Biochemist: Our target is a bacterial DUF192 domain-containing protein. The site mixes greasy side chains with arginines and loop backbone, so how does a binder cover the former without stranding polar groups away from water?

The target sequence is: MGWEIKARMVQVVNQTRRAILASQCEVARSFFARGRGLLGRQSLPVGGGLLIEPCNSIHMLFMRFAIDAIFVDRNGTVVALYPDLPPWRIYAGHRQARYVLELPVGVIAATNTVVGDQIVVQELQE

The starting 90-residue helical minibinder is: MTLEEKKEKLKKAAKAFFDKVKELAKKGKNVTKEDKKELEKLFKNAAKAYLKVEDASENEKEIEKDPDIQGILIEAGSQELSNLLAKIFQ

Predicted structure:
């Protein structure tokens, strides 16, 4: 049981701010997982999130709840921020982003995350 | 309105939105403010139609089994759609 859960979970840290963005963040890298995203979900748990890679833009079509979105480039640098992104937002993105973090609303503000901050992604074994 | 009628409205609204995205992505710099407003209207129409289908269905497996709905969800989640929207709004 535990070994099936360990796949695709990471901790995401804003190294610049010394703050945890997500302690148990899901990862979507396959074609199907990236397309699915958060569709069908009612919320994200506190400390949770979804890392979608590769990804440089998202839209909120058919989403049921708002999120905070952080776009990060290949060097781990935050290149765009979208706090409180509502379900009816048609576009969020940045041309240089390598991945997006989809997080519960309030995480950007609580961590004081700004463009230029350095993000570290750490795999979890459990 | 029946669940099937709601599904048909969703299919029409989603197609209208997807087609408009493809149309506008071809215009490049020529996309106008009015074009973007129309696209946002179509987006909201599709989103509302989907919620009505979801609310009328007590079983999400039923929604996912409908091949037309599956196709809509696949296109909505596609990186191609996201890339086209980036061309319009960047």
């Amino acid at each position: 049981m535990g070994w099936e859960i360990k796949a695709r979970m990471v901790q995401v840290v804003n190294q610049t701010r010394r703050a945890i963005l997500a302690s148990q963040c899901e990862v979507a890298r396959s074609f199907f997982a990236r397309g699915r995203g958060l569709l069908g979900r009612q919320s994200l748990p506190v400390g949770g999130g979804l890392l979608i890679e590769p990804c440089n833009s998202i839209h909120m079509l058919f989403m049921r709840f708002a999120i905070d979105a952080i776009f990060v480039d290949r060097n781990g640098t935050v290149v765009a921020l979208y706090p409180d992104l509502p379900p009816w937002r048609i576009y969020a993105g940045h041309r240089q982003a390598r991945y997006v973090l989809e997080l519960p609303v309030g995480v950007i503000a609580a961590t004081n995350t700004v463009v230029g901050d350095q993000i570290v992604v750490q795999e979890l074994q459990e | 309105m029946t669940l099937e009628e709601k599904k048909e409205k969703l299919k029409k609204a989603a197609k209208a939105f997807f087609d408009k995205v493809k149309e506008l992505a071809k215009k490049g710099k020529n996309v106008t403010k009015e074009d973007k407003k129309e696209l946002e209207k179509l987006f909201k129409n599709a989103a509302k139609a989907y919620l009505k289908v979801e609310d009328a269905s007590e079983n999400e497996k039923e929604i996912e089994k409908d091949p037309d709905i599956q196709g809509i969800l696949i296109e909505a989640g596609s990186q191609e759609l996201s890339n086209l929207l980036a061309k319009i709004f960047q």

Structural biologist: We can compare mutants, each against the template, meaning the best design so far. All structures and outcomes here are computed, not measured.

Biochemist: The swaps are always in the binder. What does p.Ala47Gln + p.Ser82Arg do to binding? Ala47 grazes target Leu61 and Phe62; Ser82 hydrogen-bonds with target Ser57.

Structural biologist: Predicted binding is essentially unchanged, so the template stays. Gln47 hydrogen-bonds to the target backbone at Phe62 and Met63, and Arg82 at Arg34. The new bonds may only repay the cost of displacing water.

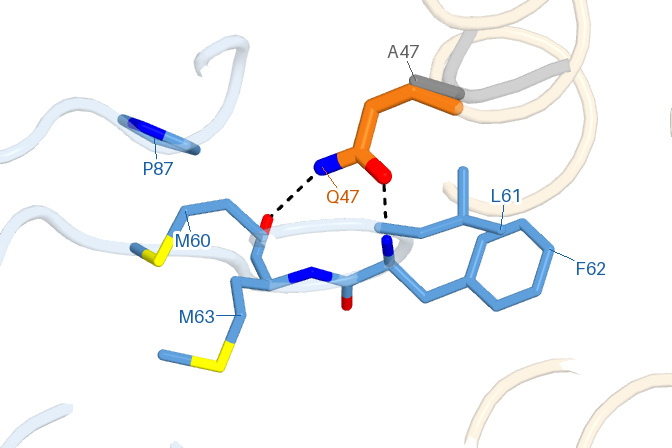
p.Ala47Gln near target Phe62 and Met63, with the old side chain gray, the new orange and target residues blue. The close-ups each come from a single predicted structure, whose polar contacts are dashed; the text follows the consensus of the predictions, so the two can differ.

Biochemist: Is complex formation favoured by p.Ala47Gln + p.Gln79Met + p.Phe89Tyr? Gln79 skims target Arg34, and Phe89 rests on target Ile90 and Tyr91.

Structural biologist: Favoured, in the model, and this becomes the template. Gln47 makes the same bonds, Tyr89 keeps both partners, and Met79 lies against target Phe31, Arg34 and Gly35. That nonpolar cover plausibly helps, though the credit is shared.

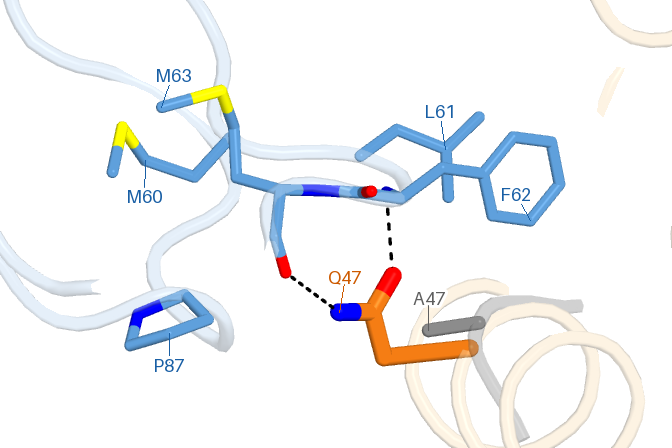
p.Ala47Gln beside target Leu61, Phe62 and Met63.

Biochemist: Predict engagement for p.Ile72Trp + p.Gln90Glu. Ile72 contacts target Phe62; Gln90, at the binder's tip, hydrogen-bonds to target Asn56, Tyr91 and Arg95.

Structural biologist: Probably weaker. Trp72 hardly reaches Phe62, and Glu90 trades those bonds for a salt bridge with Arg95. Unlike an amide, its carboxylate cannot donate hydrogen bonds, which may matter.

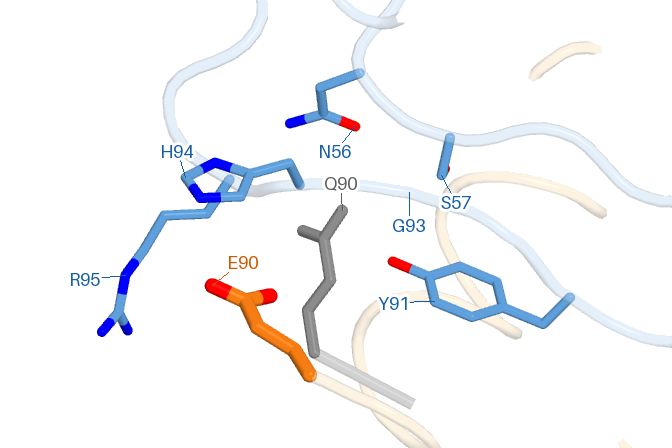
p.Gln90Glu with target Asn56, Tyr91 and Arg95.

Biochemist: How does p.Leu85Phe + p.Ala86Phe + p.Gln90Phe affect binding? Leu85 meets target His59 and Ile90, Ala86 brushes target Ser57 and Tyr91, and Gln90 has its hydrogen bonds.

Structural biologist: It is predicted to weaken. Phe85 adds target Tyr91, Phe86 meets Asn56, and Phe90 spreads toward His94. But Gln90's side-chain bonds vanish and binder Tyr89 leaves target Ile90, losses the rings apparently cannot offset.

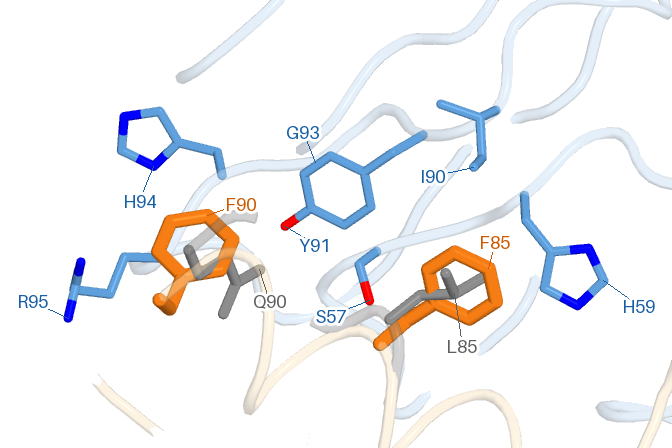
p.Gln90Phe + p.Leu85Phe among target His59, Tyr91 and Arg95.

Biochemist: Does p.Leu39Phe + p.Phe43Tyr + p.Gly77Met favour the complex? Leu39 touches target Ile90, Phe43 spans target Leu61, Trp88 and Ile90, and Gly77 bonds backbone to backbone with target Arg36.

Structural biologist: The prediction disfavours it. Phe39 keeps Ile90 and Tyr43 gains hydrogen bonds to target backbone, but Met77 lies on Gly35 and Arg36 without glycine's bond. Perhaps that close approach leaves little room for a side chain.

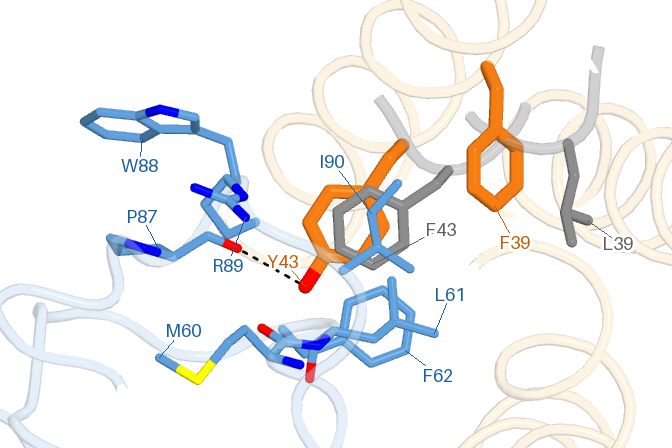
p.Phe43Tyr + p.Leu39Phe near target Leu61, Trp88 and Ile90.

Biochemist: What engagement would you expect from p.Phe17Met + p.Leu39Met + p.Gln90Tyr? Phe17 and Leu39 share target Ile90, Phe17 also meets target Leu61, and Gln90 holds target Asn56.

Structural biologist: Probably far weaker. The model cannot place this binder reliably, so there are no contacts to explain the result.

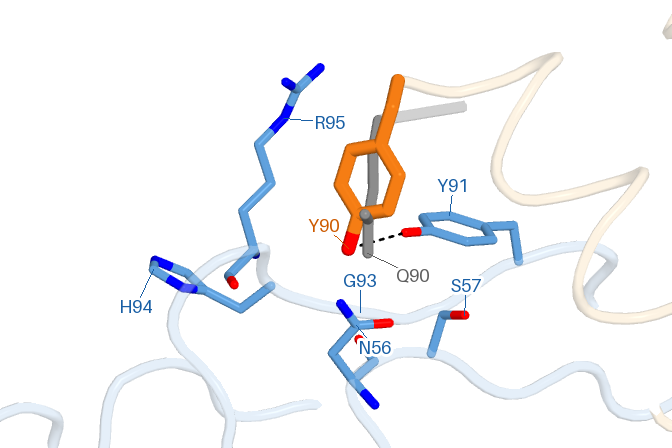
p.Gln90Tyr with target Asn56, Tyr91 and Arg95.

Biochemist: What follows for binding from p.Leu10Phe + p.Gly77Ser + p.Met79Glu? Leu10 touches target Phe62, while Gly77 and Met79 sit along the target's Phe31–Arg36 stretch.

Structural biologist: Weaker binding is predicted. Phe10 keeps Phe62, Ser77 bonds to target Gly35 instead of Arg36, and Glu79 pairs with Arg34. An exposed salt bridge may poorly replace methionine's packing.

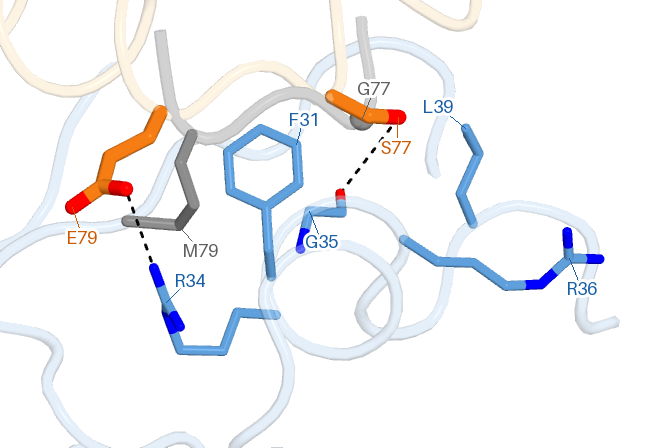
p.Gly77Ser + p.Met79Glu beside target Phe31, Arg34 and Gly35.

Biochemist: Is association favoured by p.Leu10Glu + p.Ala76Ser? Both original residues contact target Phe62, and Ala76 also meets target Leu61 and His59.

Structural biologist: Disfavoured, computationally. Ser76 retains the backbone bond with His59 but loses Leu61, and Glu10 scarcely reaches Phe62. Polar groups presumably suit this greasy patch poorly.

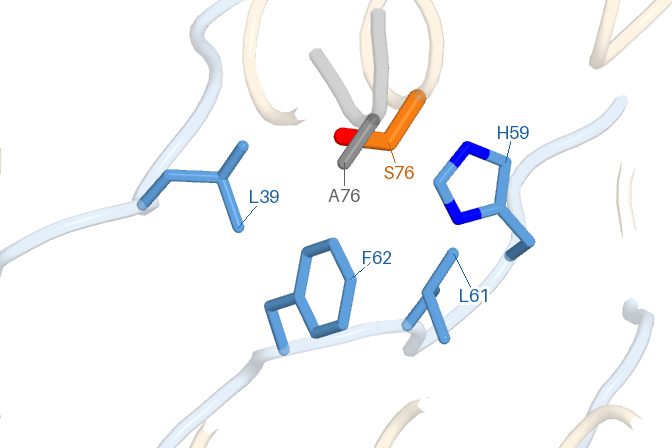
p.Ala76Ser near target His59, Leu61 and Phe62.

Biochemist: Predict engagement with p.Phe17Val + p.Leu81Ser. Phe17 bridges target Leu61 and Ile90; Leu81 leans on target His59.

Structural biologist: Probably weaker. Val17 only brushes Leu61, Ser81 finds no lasting partner, and binder Phe18 loses Leu61 too. The shorter side chains likely leave gaps.

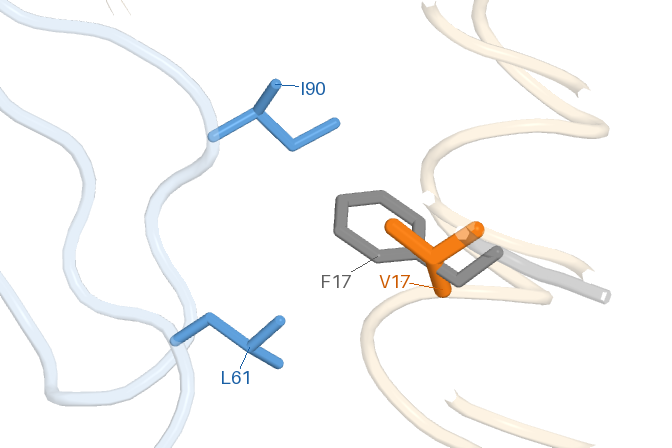
p.Phe17Val with target Leu61 and Ile90.

Biochemist: What happens to binding with p.Phe43Tyr + p.Leu85Ile? Phe43 lies between the target loops bearing Leu61 and Trp88; Leu85 touches target His59 and Ile90.

Structural biologist: It is predicted to strengthen, giving a new template. Ile85 keeps His59, while Tyr43 hydrogen-bonds to the target backbone at Met60, Leu61, Pro87 and Arg89. Its hydroxyl plausibly helps, suggesting that the accompanying swaps hurt the earlier Tyr43 mutant.

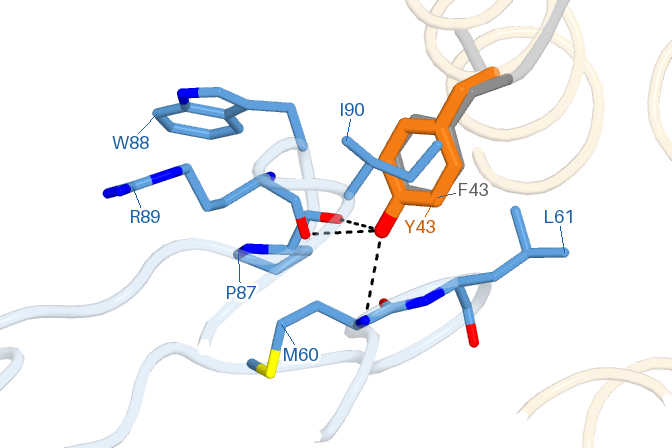
p.Phe43Tyr among target Met60, Leu61, Pro87 and Arg89.

Biochemist: Is the complex favoured by p.Met79Asp + p.Tyr89Leu? Met79 covers target Phe31, Arg34 and Gly35; Tyr89 covers target Ile90 and Tyr91.

Structural biologist: Strongly disfavoured, the model says. Leu89 keeps both partners, but Asp79 offers only a salt bridge to Arg34, and binder Gly77 loses its backbone bond. Again, charge seems a poor substitute for packing.

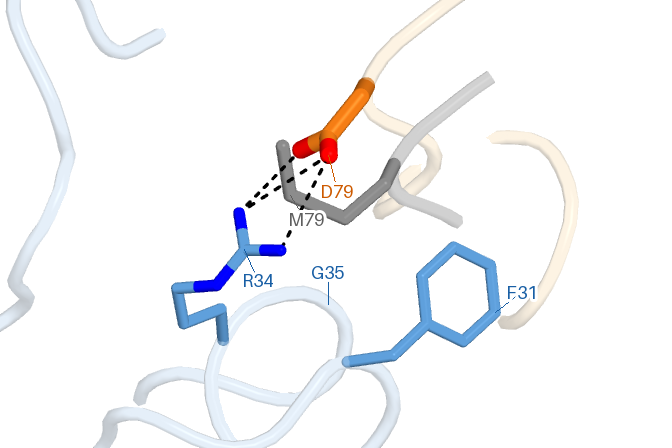
p.Met79Asp beside target Phe31, Arg34 and Gly35.

Biochemist: And engagement with p.Glu40Trp + p.Glu80Ser? Glu40 rests on target Ile90, Glu80 on target Phe31.

Structural biologist: Probably much weaker. Trp40 merely grazes target Trp88, Ser80 has no stable contact, and binder Glu60 leaves target Gln42. These modest losses do not readily explain so large a drop.

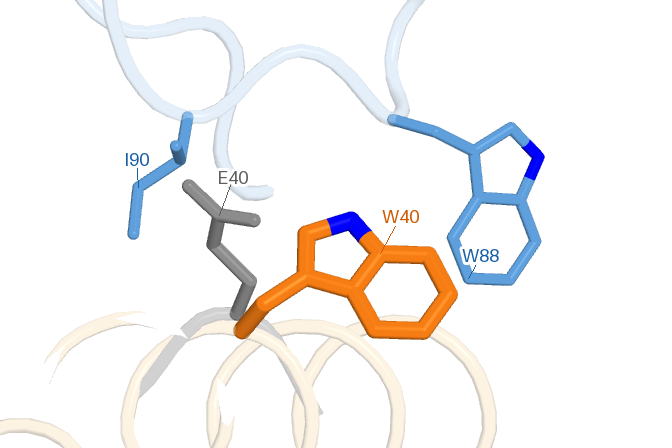
p.Glu40Trp near target Trp88 and Ile90.

Biochemist: How does binding respond to p.Gln47Met + p.Glu54Tyr + p.Met79Glu? Gln47 bonds to target backbone, Glu54 pairs with target Arg64, and Met79 covers target Phe31.

Structural biologist: It is expected to weaken. Met47 contacts target Leu61, Phe62 and Pro87 without hydrogen-bonding, Tyr54 bonds to Arg64 without an opposing charge, and Glu79 again trades packing for a salt bridge. Any of these could contribute.

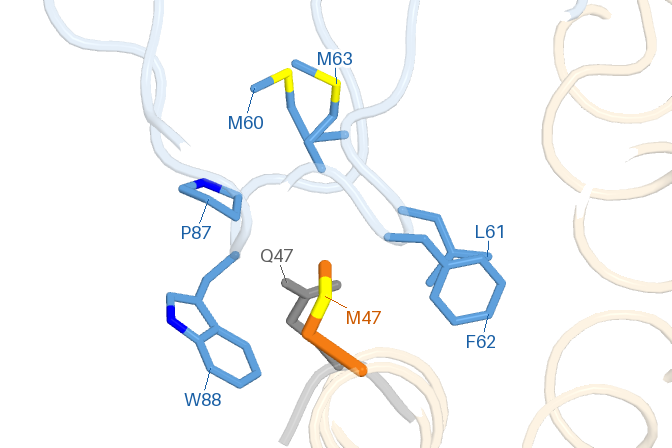
p.Gln47Met with target Phe62, Met63 and Pro87.

Biochemist: Does p.Tyr50Phe + p.Glu54Asp favour complex formation? Tyr50 touches target Phe62 and hydrogen-bonds to target Arg64, Glu54's salt-bridge partner.

Structural biologist: Favoured, by prediction, so both enter the template. Phe50 lies against Phe62 and Arg64, Asp54 preserves the bridge, and binder Gln47 and Lys48 reach target Trp88. The helix may sit more snugly.

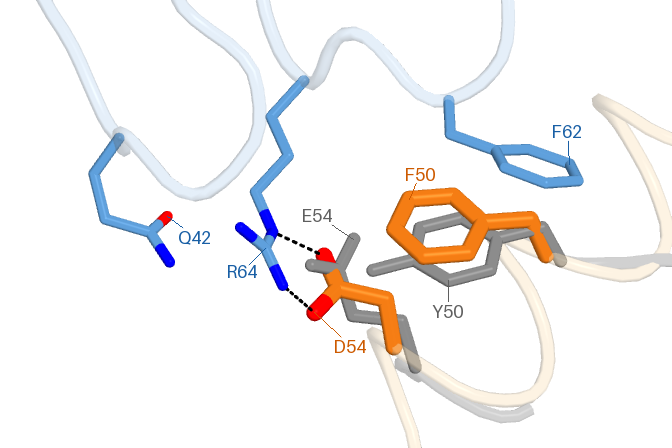
p.Tyr50Phe + p.Glu54Asp beside target Phe62 and Arg64.

Biochemist: Predict engagement for p.Tyr43Ser + p.Leu51Lys + p.Ser82Arg. Tyr43 bonds to both target loops, Leu51 touches target Trp88, and Ser82 now skims target His59.

Structural biologist: Probably stronger, and this is the next template. Ser43 bonds to target Trp88's backbone and touches Ile90, which binder Ile85 regains. Arg82 bonds to target Arg34's backbone, while Lys51 has no settled partner. With so much of tyrosine's contact gone, the gain is hard to explain.

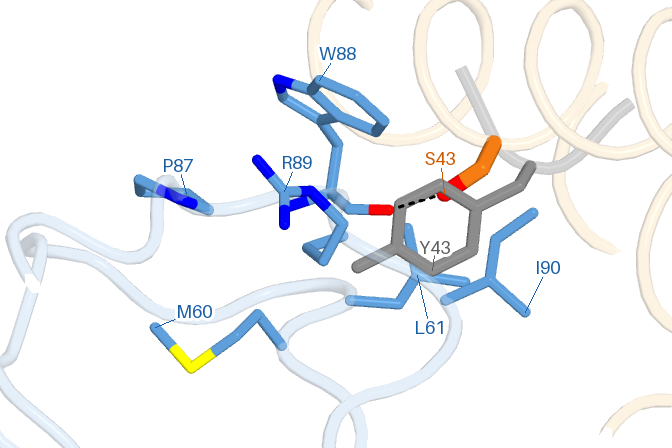
p.Tyr43Ser near target Leu61, Trp88 and Ile90.

Biochemist: What does p.Phe50Trp + p.Ala76Leu mean for binding? Both original residues touch target Phe62; Phe50 also meets target Arg64, and Ala76 bonds with target His59.

Structural biologist: Predicted binding weakens. Leu76 adds packing against target His59 and Leu61, but Trp50 loses Arg64 and binder Leu73 loses Phe62. Enlarging both may crowd that ring.

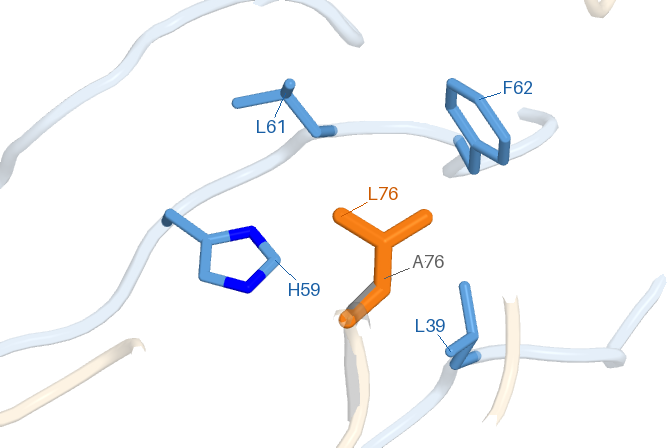
p.Ala76Leu among target His59, Leu61 and Phe62.

Biochemist: Is association favoured by p.Leu39Arg + p.Leu73Tyr + p.Gln90Arg? Leu39 contacts target Ile90, Leu73 target Phe62, and Gln90 target Asn56, Tyr91 and Arg95.

Structural biologist: Heavily disfavoured in the prediction. Tyr73 extends to target Arg36, but Arg39 finds no partner, and binder Ser43 and Gly77 lose their hydrogen bonds. Arg90 gives up glutamine's bonds and approaches Arg95, probably adding repulsion.

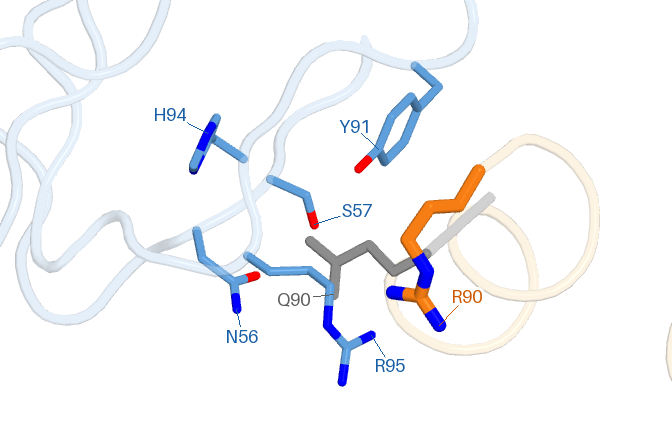
p.Gln90Arg with target Asn56, Tyr91 and Arg95.

Biochemist: What engagement do you expect from p.Phe50Val + p.Ala76Phe + p.Met79Ile? Phe50 and Ala76 flank target Phe62, and Met79 covers target Phe31.

Structural biologist: Probably no real change, so the template stands. Val50 trades target Arg64 for Trp88, Phe76 adds packing on His59 and Leu61, and Ile79 keeps methionine's partners. Shrinking one neighbour of Phe62 may accommodate enlarging another.

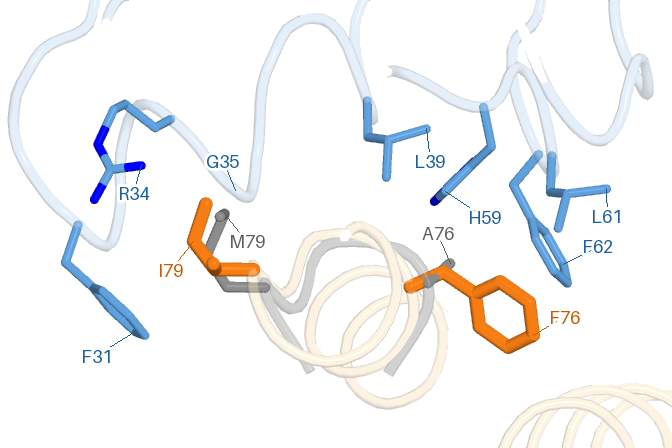
p.Ala76Phe + p.Met79Ile near target Phe31, His59 and Phe62.

Biochemist: Which design is best overall?

Structural biologist: The current template, predicted to bind far better than the start, with a confidently modelled interface. It carries p.Phe43Ser + p.Ala47Gln + p.Tyr50Phe + p.Leu51Lys + p.Glu54Asp + p.Gln79Met + p.Ser82Arg + p.Leu85Ile + p.Phe89Tyr.

Its sequence is: MTLEEKKEKLKKAAKAFFDKVKELAKKGKNVTKEDKKELEKLSKNAQKAFKKVDDASENEKEIEKDPDIQGILIEAGSMELRNLIAKIYQ

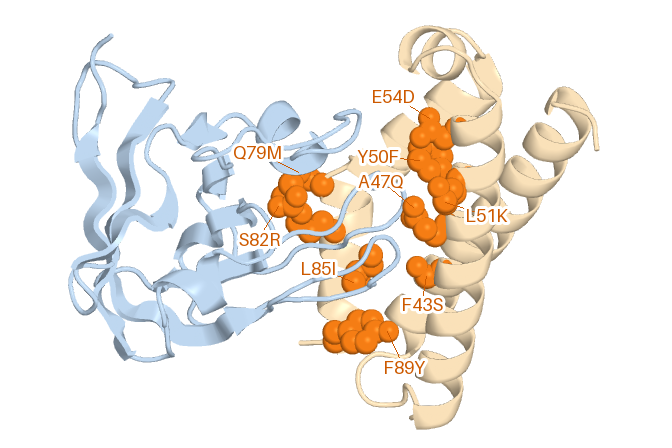
The final complex, target pale blue and binder pale orange, with side chains that differ from the start as orange spheres.

Biochemist: So what does this target want?

Structural biologist: The predictions favour a nonpolar core with well-placed polar partners, though grouped swaps leave individual credit uncertain. Binder Leu10, Phe50, Ile72, Leu73 and Ala76 surround target Phe62. Binder Phe17, Leu39, Leu81, Ile85 and Tyr89 cover the target's Leu61, Ile90, His59 and Tyr91. Binder position 79 suits methionine or isoleucine against target Phe31.

On the polar side, they favour binder Gln47 and a hydroxyl at 43 for target loop backbone, an acid at 54 for target Arg64, glycine at 77 beside target Arg36, and glutamine at 90 for target Asn56 and Tyr91. They argue against acids at 79, replacing Gln90, putting charge into the nonpolar core, and adding bulk around target Phe62 without making room.